# Tuning a minibinder against purine nucleoside phosphorylase

The target is a protein from Myxococcia listed as purine nucleoside phosphorylase, possibly just one domain of it. Its binding site spans helices, strands and loops, mixing hydrophobic and charged side chains.

Target sequence: MTVELTQEERLAALREASVVLVSACLFGEACRYDGKSKGSNPVMRALEGKELVPVCPETGAGLGIPRPAVELRGGTGEAVLAGQAQAVVAATGDDRTAAFRYGAELALEAVKRFGVKVAVLKERSPSCGSQGTHVNGQVVRGRGVTAALLHSAGVIILSDEEL

Starting binder, 77 residues with three helices: MEKKLFISIHNVYYRRILREFKKYKKSGTEKDKEDTLFFVNAALNHIEAFKQSDDYDKKVYEKALSQVESVKKKALQ

Folding the sequences together gives this model.
């Protein structure tokens, strides 16, 4: 039986954390907010003063810019980790399950290496989504593959959209 | 990626790289070498993303790359 933390508890954990694992892609997206000062970007404001551990699980999922959209089929990230679901290129069905698992393992290794207890991840991603992820062509409530693995390891996760 | 944002994040990575490399120079351990290279890789990925951006600046890019590659070379010796 697992007790889920409330959003307020997770935000408090982030405020207290000195070390935070982050989706590296969030820094590229910060350009949409106005980069004139750190205080104008909620993600950058929340991370101010913290030791950052950047990861990019997508390196194992379909590298390149642009890259084809991936979705989960058969379940959410937990089901993928259990071998009951797959990650596939949405347009072609090409299998990316091994790549997504590898990306999740890289993130977990960084967690262990740097003593991470809190992560800020990109929302609505088949890898990093923590409250919504893509399953069978739709955003559903659930975790992406990386978010699922980190959650099972006890990491407290905030989405970029909660900040 | 706006140039000022790039520089801000790059400086965070580069300061961390220097700190990890200083530890490696003292300890000589594989762990400290791996920690140094972890942040080197993060910085190199960030630099490459900047090169792809609309606000790319060659001079800024080359300085950032030179900084990180210098430490990488020393760490791999």
């Amino acid at each position: 039986m697992t007790v889920e933390l409330t959003q307020e508890e997770r935000l408090a954990a982030l405020r207290e954390a000195s070390v935070v694992l982050v989706s590296a892609c969030l820094f590229g997206e910060a350009c949409r907010y106005d980069g004139k000062s750190k205080g104008s970007n909620p993600v950058m404001r929340a991370l101010e003063g913290k030791e950052l551990v950047p990861v990019c699980p997508e390196t194992g999922a379909g590298l390149g810019i642009p890259r084809p959209a991936v979705e989960l089929r058969g379940g959410t990230g937990e089901a993928v980790l259990a071998g009951q679901a797959q990650a596939v290129v949405a347009a072609t069905g090409d299998d990316r399950t091994a790549a997504f698992r590898y990306g999740a393992e890289l993130a977990l290794e960084a967690v262990k290496r740097f003593g991470v207890k809190v992560a800020v991840l990109k929302e609505r991603s088949p890898s990093c989504g923590s409250q919504g992820t893509h399953v069978n062509g739709q955003v559903v409530r659930g975790r992406g593959v990386t978010a699922a693995l980190l959650h099972s390891a006890g990491v407290i996760i905030l989405s970029d959209e909660e900040l | 990626m706006e140039k000022k944002l790039f520089i801000s994040i790059h400086n965070v990575y580069y300061r961390r790289i220097l700190r990890e490399f200083k530890k490696y120079k003292k300890s000589g351990t594989e762990k400290d070498k791996e920690d140094t290279l972890f942040f080197v890789n993060a910085a190199l990925n960030h630099i490459e993303a900047f090169k792809q951006s609309d606000d790319y600046d060659k001079k800024v890019y080359e300085k950032a790359l030179s900084q990180v590659e210098s430490v990488k070379k020393k760490a791999l010796q």

Every structure and binding outcome here is computed, and none is measured. Edits are always to the binder, and each round is compared with the baseline, the best design so far.

At the start, the binder's first helix lies against target C31, F27, M44, P54 and E51, and its second against target V53, P54, A110, R113 and F114.

## Round 1

Is binding up, down or flat after K to R at position 4, Y to F at 13, R to Q at 16 and F to Q at 38?

Prediction: Sharply down. The complex cannot be modelled with confidence. In the baseline, binder F38 rests on target V53, P54, A110 and F114, and binder R16 forms a salt bridge with target E51. Glutamine offers neither ring nor charge, so both edits are plausible causes.

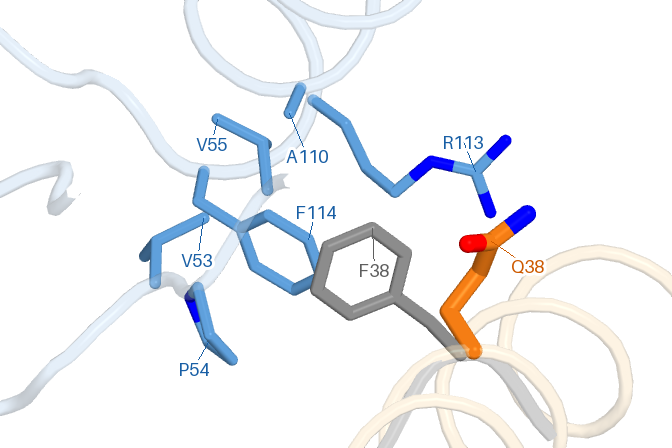
F to Q at 38, overlaid on the baseline pose near target V53, P54 and F114, with the old side chain gray, the new one orange and target residues blue. In every panel, a dashed line is a polar contact in that particular model; the text counts only contacts that most of the models share.

## Round 2

With E to P at position 2, L to F at 5 and F to K at 38, is the variant a stronger or weaker binder than the baseline?

Prediction: Much weaker. No reliable pose emerges. Binder L5 had leaned on target C31, with E2 just grazing it. Lysine at 38 would bring positive charge to a hydrophobic patch beside target R113, a likely mismatch.

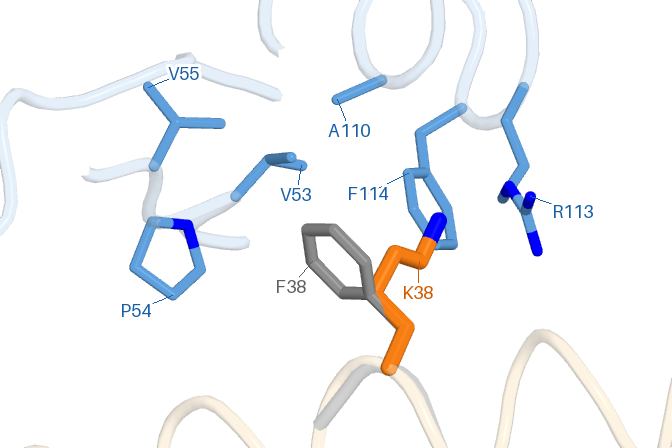
F to K at 38, overlaid on the baseline pose near target P54, R113 and F114.

## Round 3

Better, worse or tie: K to L at position 23, D to N at 35, F to Y at 38 and A to V at 75?

Prediction: Worse. The binder docks differently. Its Y38 hydrogen-bonds to the backbone of target L106 and contacts target E109, A110, R113 and F114. Neutral N35 still touches target R113 but loses the salt bridge, which may be the cost. Positions 23 and 75 stay off the interface.

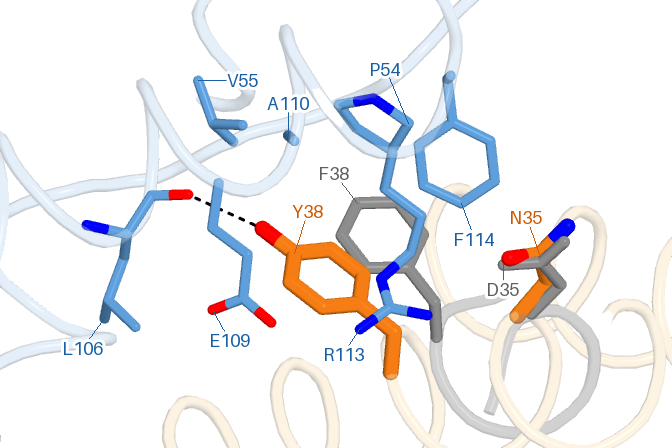
F to Y at 38 and D to N at 35, with target L106, R113 and F114.

## Round 4

Does binding go up, down or stay flat with E to I at position 34, F to K at 38 and F to I at 39?

Prediction: Far down. The binder's placement becomes uncertain. These edits remove a salt bridge to target R113 and both rings that covered target P54 and F114, probably leaving the second helix little grip.

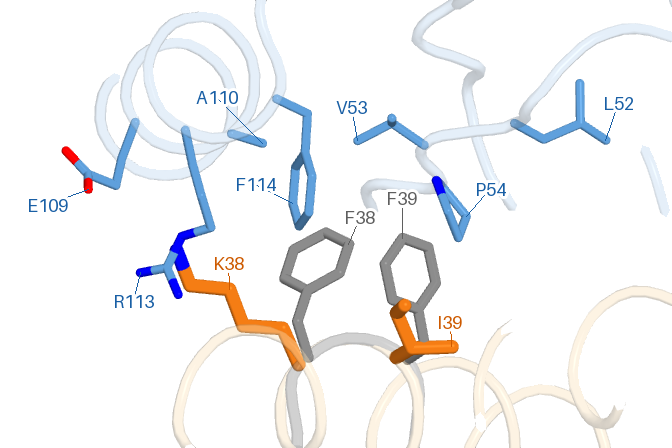
F to K at 38 and F to I at 39, overlaid on the baseline pose near target P54 and F114.

## Round 5

Which describes I to N at position 9, V to M at 12 and E to D at 20: a stronger binder or a weaker one?

Prediction: Much stronger. Binder M12 reaches target G49, where the shorter valine made no lasting contact. N9 keeps target F27 but releases M44, and D20 stays clear. The pose shifts, bringing binder M1 onto target M44 and the backbone of binder E2 into a hydrogen bond with target N41. This reseating may explain the gain, though no edit is isolated. All three carry forward as the new baseline.

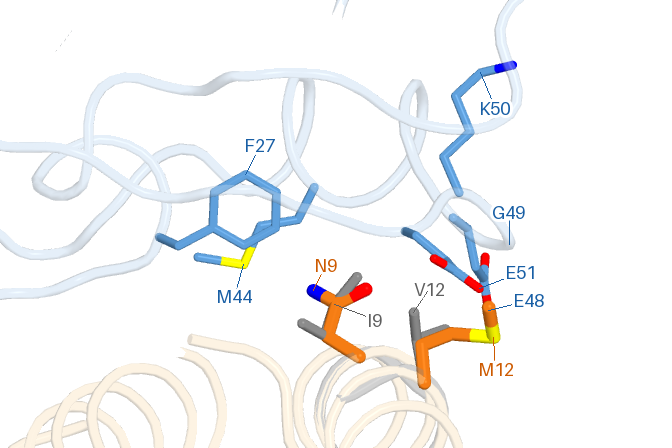
I to N at 9 and V to M at 12, with the old binder overlaid on the new pose near target F27, M44 and G49.

## Round 6

How would you tag L to N at position 5, R to N at 16 and E to V at 34: better, worse or tie?

Prediction: Far worse. Binder L5 had nestled against target N41, M44 and R45; in the shifted pose, polar N5 only brushes target G28 and E29. Binder N16 trades the salt bridge with target E51 for a hydrogen bond to the target's L52 backbone, and V34 loses a backbone hydrogen bond with target R113.

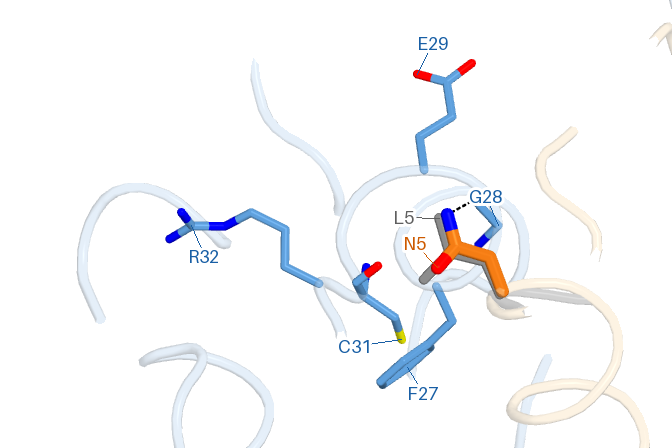
L to N at 5, with the old binder overlaid on the new pose near target G28 and E29.

## Round 7

Up, down or flat after K to H at position 4, Y to S at 13, R to K at 16 and R to M at 19?

Prediction: Steeply down. No dependable pose is found. Serine is probably too small to cover target L52 and P54 as binder Y13 did, and both arginines paired with target E51 are replaced, only one by another positive residue.

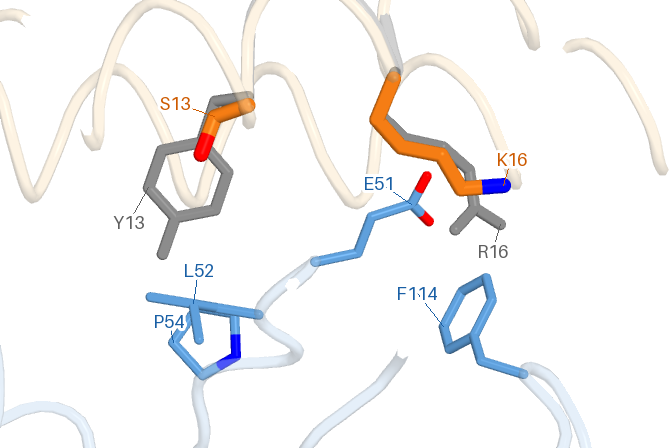
R to K at 16 and Y to S at 13, overlaid on the baseline pose near target E51, L52 and P54.

## Round 8

Do E to K at position 2, K to E at 4, A to I at 42 and N to T at 45 make a stronger or weaker binder?

Prediction: Much weaker. Binder E2 had a salt bridge with target R45, which lysine would be expected to repel. In a different pose, binder K2 and I42 have no stable contacts, E4 grazes target R32, and T45 moves from target E29 to G60.

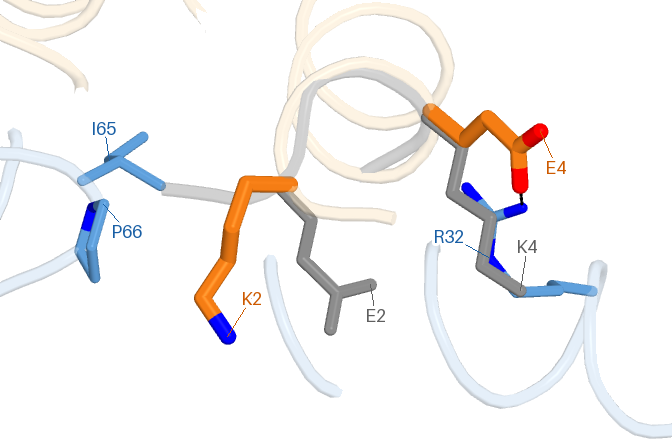
E to K at 2 and K to E at 4, with the old binder overlaid on the new pose near target R32.

## Round 9

Better, worse or tie: M to I at position 12, R to Q at 19, N to Q at 45 and A to E at 49?

Prediction: Much worse. The binder relocates. Its I12 meets target F27 and P54 instead of G49, and Q19 hardly reaches target E51. Binder Q45 and E49 hydrogen-bond to target T59, and E49 pairs with target R67, but these bonds apparently do not repay the lost arrangement.

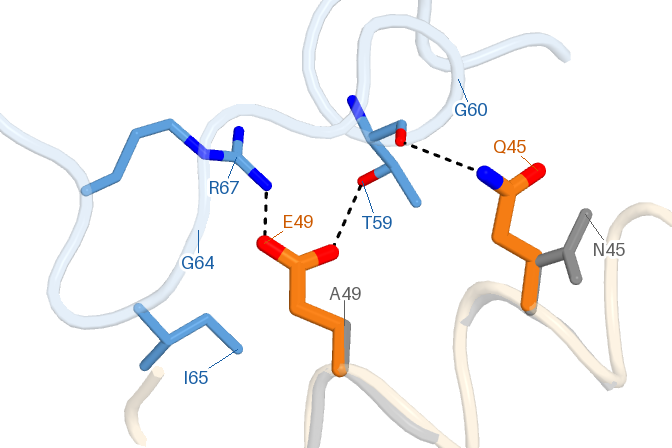
A to E at 49 and N to Q at 45, with the old binder overlaid on the new pose near target T59 and R67.

## Round 10

Is binding up, down or flat after E to R at position 2, R to K at 19 and A to I at 42?

Prediction: Well down. The pose changes, although binder K19 preserves the bridge to target E51. R2 leaves target N41 and R45 for I65 and P66, and I42 loses target P54. As in round 8, reversed charge at 2 and added bulk at 42 are both suspects.

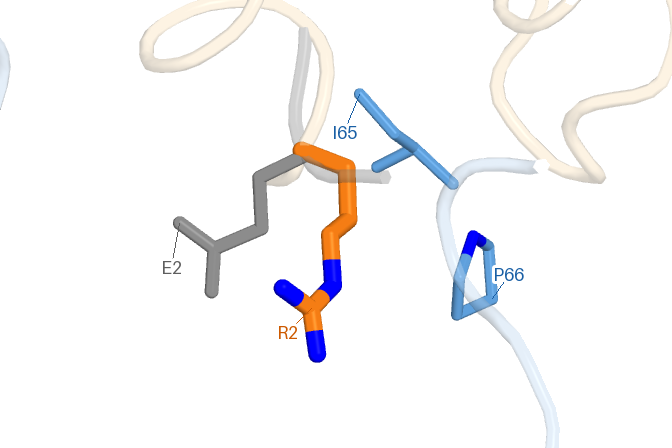
E to R at 2, with the old binder overlaid on the new pose near target I65 and P66.

## Round 11

Stronger or weaker than the baseline: M to Y at position 1, E to D at 2 and R to L at 19?

Prediction: Far weaker. The model settles on no convincing pose. Binder M1 had rested on target M44. Aspartate keeps the charge at 2 but may fall short of target R45, and leucine cannot form a salt bridge with target E51.

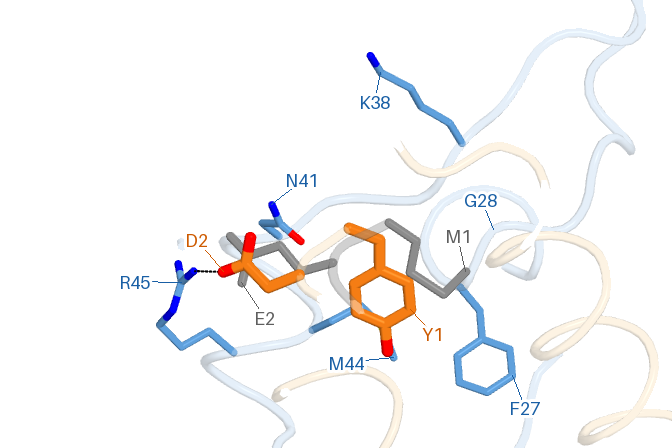
M to Y at 1 and E to D at 2, with target N41, M44 and R45.

## Round 12

Which tag fits E to Q at position 2, K to P at 4 and D to E at 35: better, worse or tie?

Prediction: Far worse. In a new pose, binder Q2 leaves target N41 and R45 for R32 and Y33, while P4 skims target R32. Binder E35 touches target R113 without a salt bridge. Lost charge pairs may be responsible, and proline could also disturb the first helix.

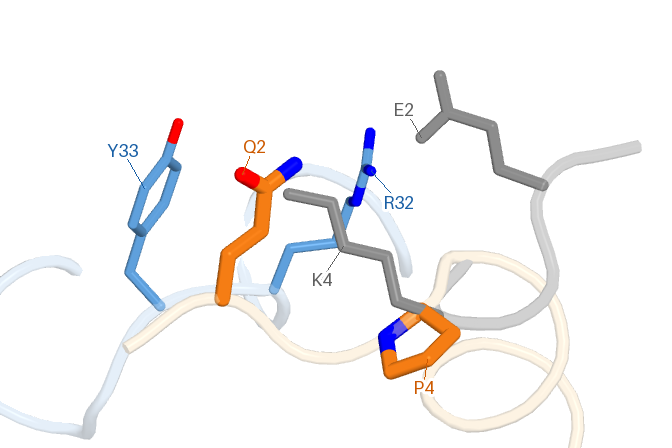
E to Q at 2 and K to P at 4, with the old binder overlaid on the new pose near target R32 and Y33.

## Round 13

Up, down or flat after N to H at position 9, E to K at 30, F to Y at 38 and K to E at 58?

Prediction: Up. Binder N9 touched only target F27; the larger H9 adds target M44, L47 and L52 and hydrogen-bonds to the M44 backbone. Binder Y38 keeps target V53 and F114 and adds a hydrogen bond to the P54 backbone. Both rings seem to combine packing with a well-placed polar group, while K30 and E58 stay off the interface. Tyrosine at 38 also appeared in round 3, so its value may depend on the pose and accompanying edits. All four edits join the baseline.

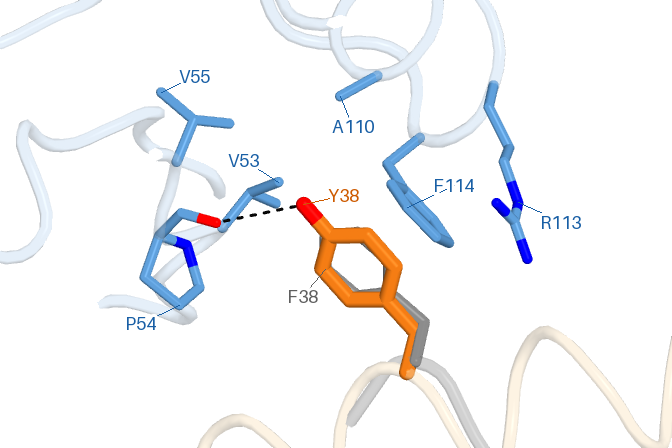
F to Y at 38, with target V53, P54 and F114.

## Round 14

Is the binder stronger or weaker with E to T at position 2, Y to H at 13, F to Y at 39 and A to D at 49?

Prediction: Much weaker. The docking changes, and binder T2 loses the hold on target N41 and R45. H13 abandons target L52 and P54, and Y39 abandons target V53 and F114, both landing on target Y102. D49 leaves target G28. More polar side chains may suit these hydrophobic spots poorly.

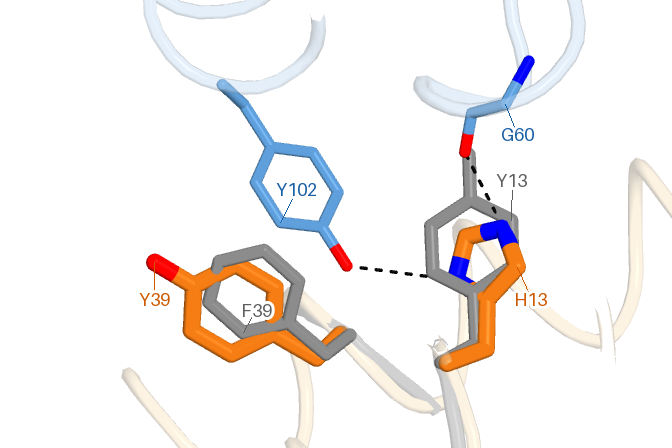
Y to H at 13 and F to Y at 39, with the old binder overlaid on the new pose near target G60 and Y102.

## Round 15

Better, worse or tie: R to Q at position 16, R to L at 19 and Y to H at 38?

Prediction: Much worse. No trustworthy pose results. Neither replacement for the arginines can balance the charge of target E51, and histidine may be too short to reach the target's P54 backbone as tyrosine did.

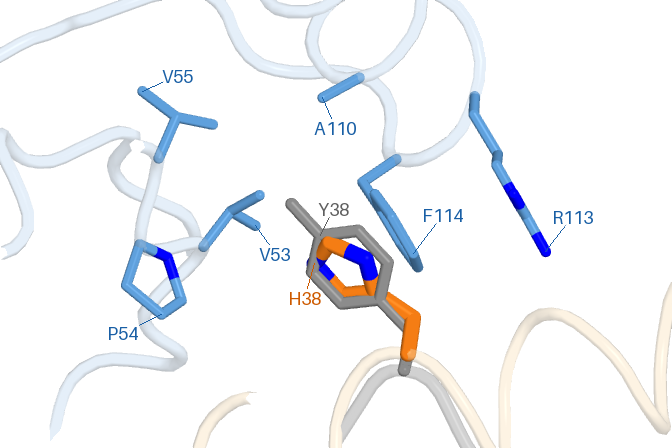
Y to H at 38, with target V53, P54 and F114.

## Round 16

Does binding move up, down or stay flat with D to E at position 35, Y to I at 38 and A to I at 49?

Prediction: Sharply down. Binder E35 loses target R113 and F114 despite keeping its charge, suggesting that length matters. I38 retains target F114 but gives up V53 and the P54 hydrogen bond. I49 still rests on target G28.

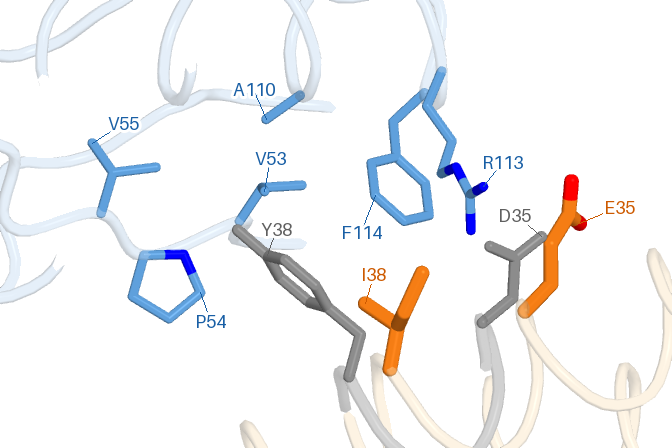
Y to I at 38 and D to E at 35, with target V53, P54, R113 and F114.

## Round 17

Stronger or weaker after R to M at position 16, R to E at 19 and A to V at 49?

Prediction: Far weaker. Binder M16 merely leans on target E51, and E19, now sharing its charge, makes no lasting contact. Since V49 keeps target G28, the lost salt bridges are the likelier cause.

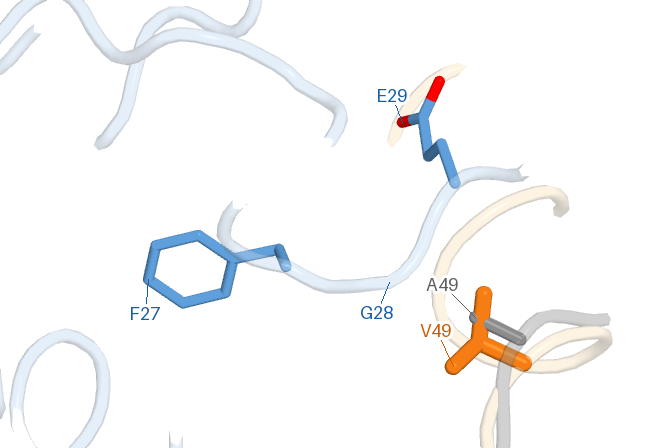
A to V at 49, with target F27, G28 and E29.

## Round 18

Which tag suits H to Y at position 9, Y to V at 38, F to V at 39 and H to M at 46: better, worse or tie?

Prediction: Far worse. Binder Y9 adds hydrogen bonds to the backbone of target L47 and E48, and M46 grazes target F27 as before. But both valines lose touch with target V53 and F114, which probably outweighs any gain at 9.

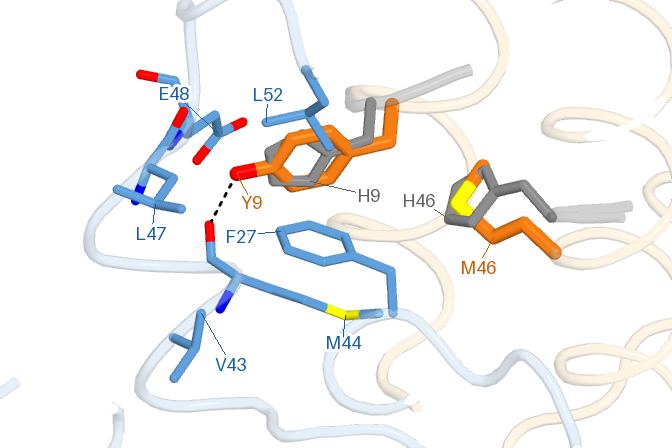
H to Y at 9 and H to M at 46, with target F27, M44, L47 and E48.

## Round 19

Is binding up, down or flat after A to L at position 42, N to D at 45 and H to Y at 46?

Prediction: Far down. Binder N45 had hydrogen-bonded to target E29; D45 instead puts a negative charge beside it, a likely repulsion. L42 stays on target P54 and Y46 settles against target F27, but binder Y38 slips off target V53.

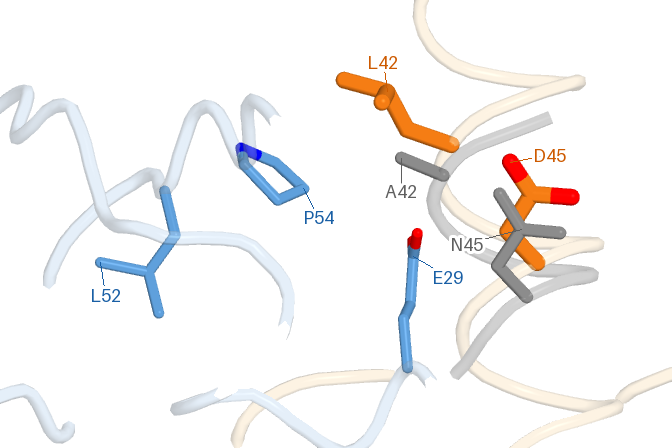
A to L at 42 and N to D at 45, with target E29, L52 and P54.

## What this target wants

The best design comes from round 13. It has a confidently modelled interface and is predicted to bind far better than the start. It carries H9, M12, D20, K30, Y38 and E58.

Final sequence: MEKKLFISHHNMYYRRILRDFKKYKKSGTKKDKEDTLYFVNAALNHIEAFKQSDDYDEKVYEKALSQVESVKKKALQ

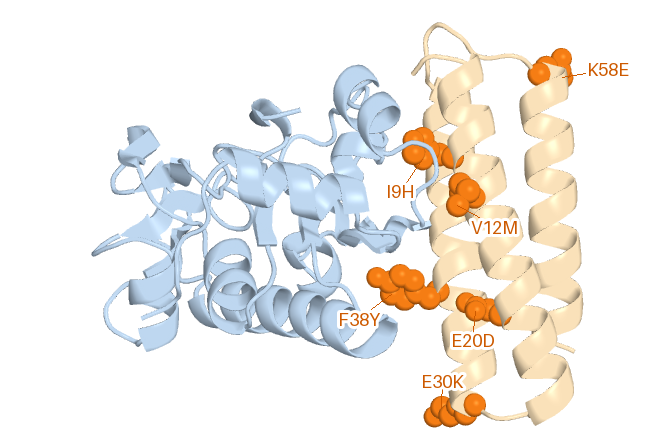
The final complex, with the target pale blue, the binder pale orange and side chains that differ from the start as orange spheres.

Because edits always came in groups, preferences at single positions are inferences. The predictions favor aromatic rings at binder positions 13, 38 and 39, covering the target's L52, V53, P54 and F114. They also favor histidine at 9, where it packs and hydrogen-bonds around target M44, leucine at 5 against target M44 and R45, and methionine at 12 reaching target G49.

Around that core, the predictions favor matched charges: binder E2 with target R45, binder R16 and R19 with target E51, and binder D35 with target R113. Neutral asparagine at 45 suits target E29, and alanine at 42 fits against target P54.

They disfavor small or charged replacements for the rings, broken salt bridges, like charges placed side by side, and new contacts bought by pulling the binder away from this site.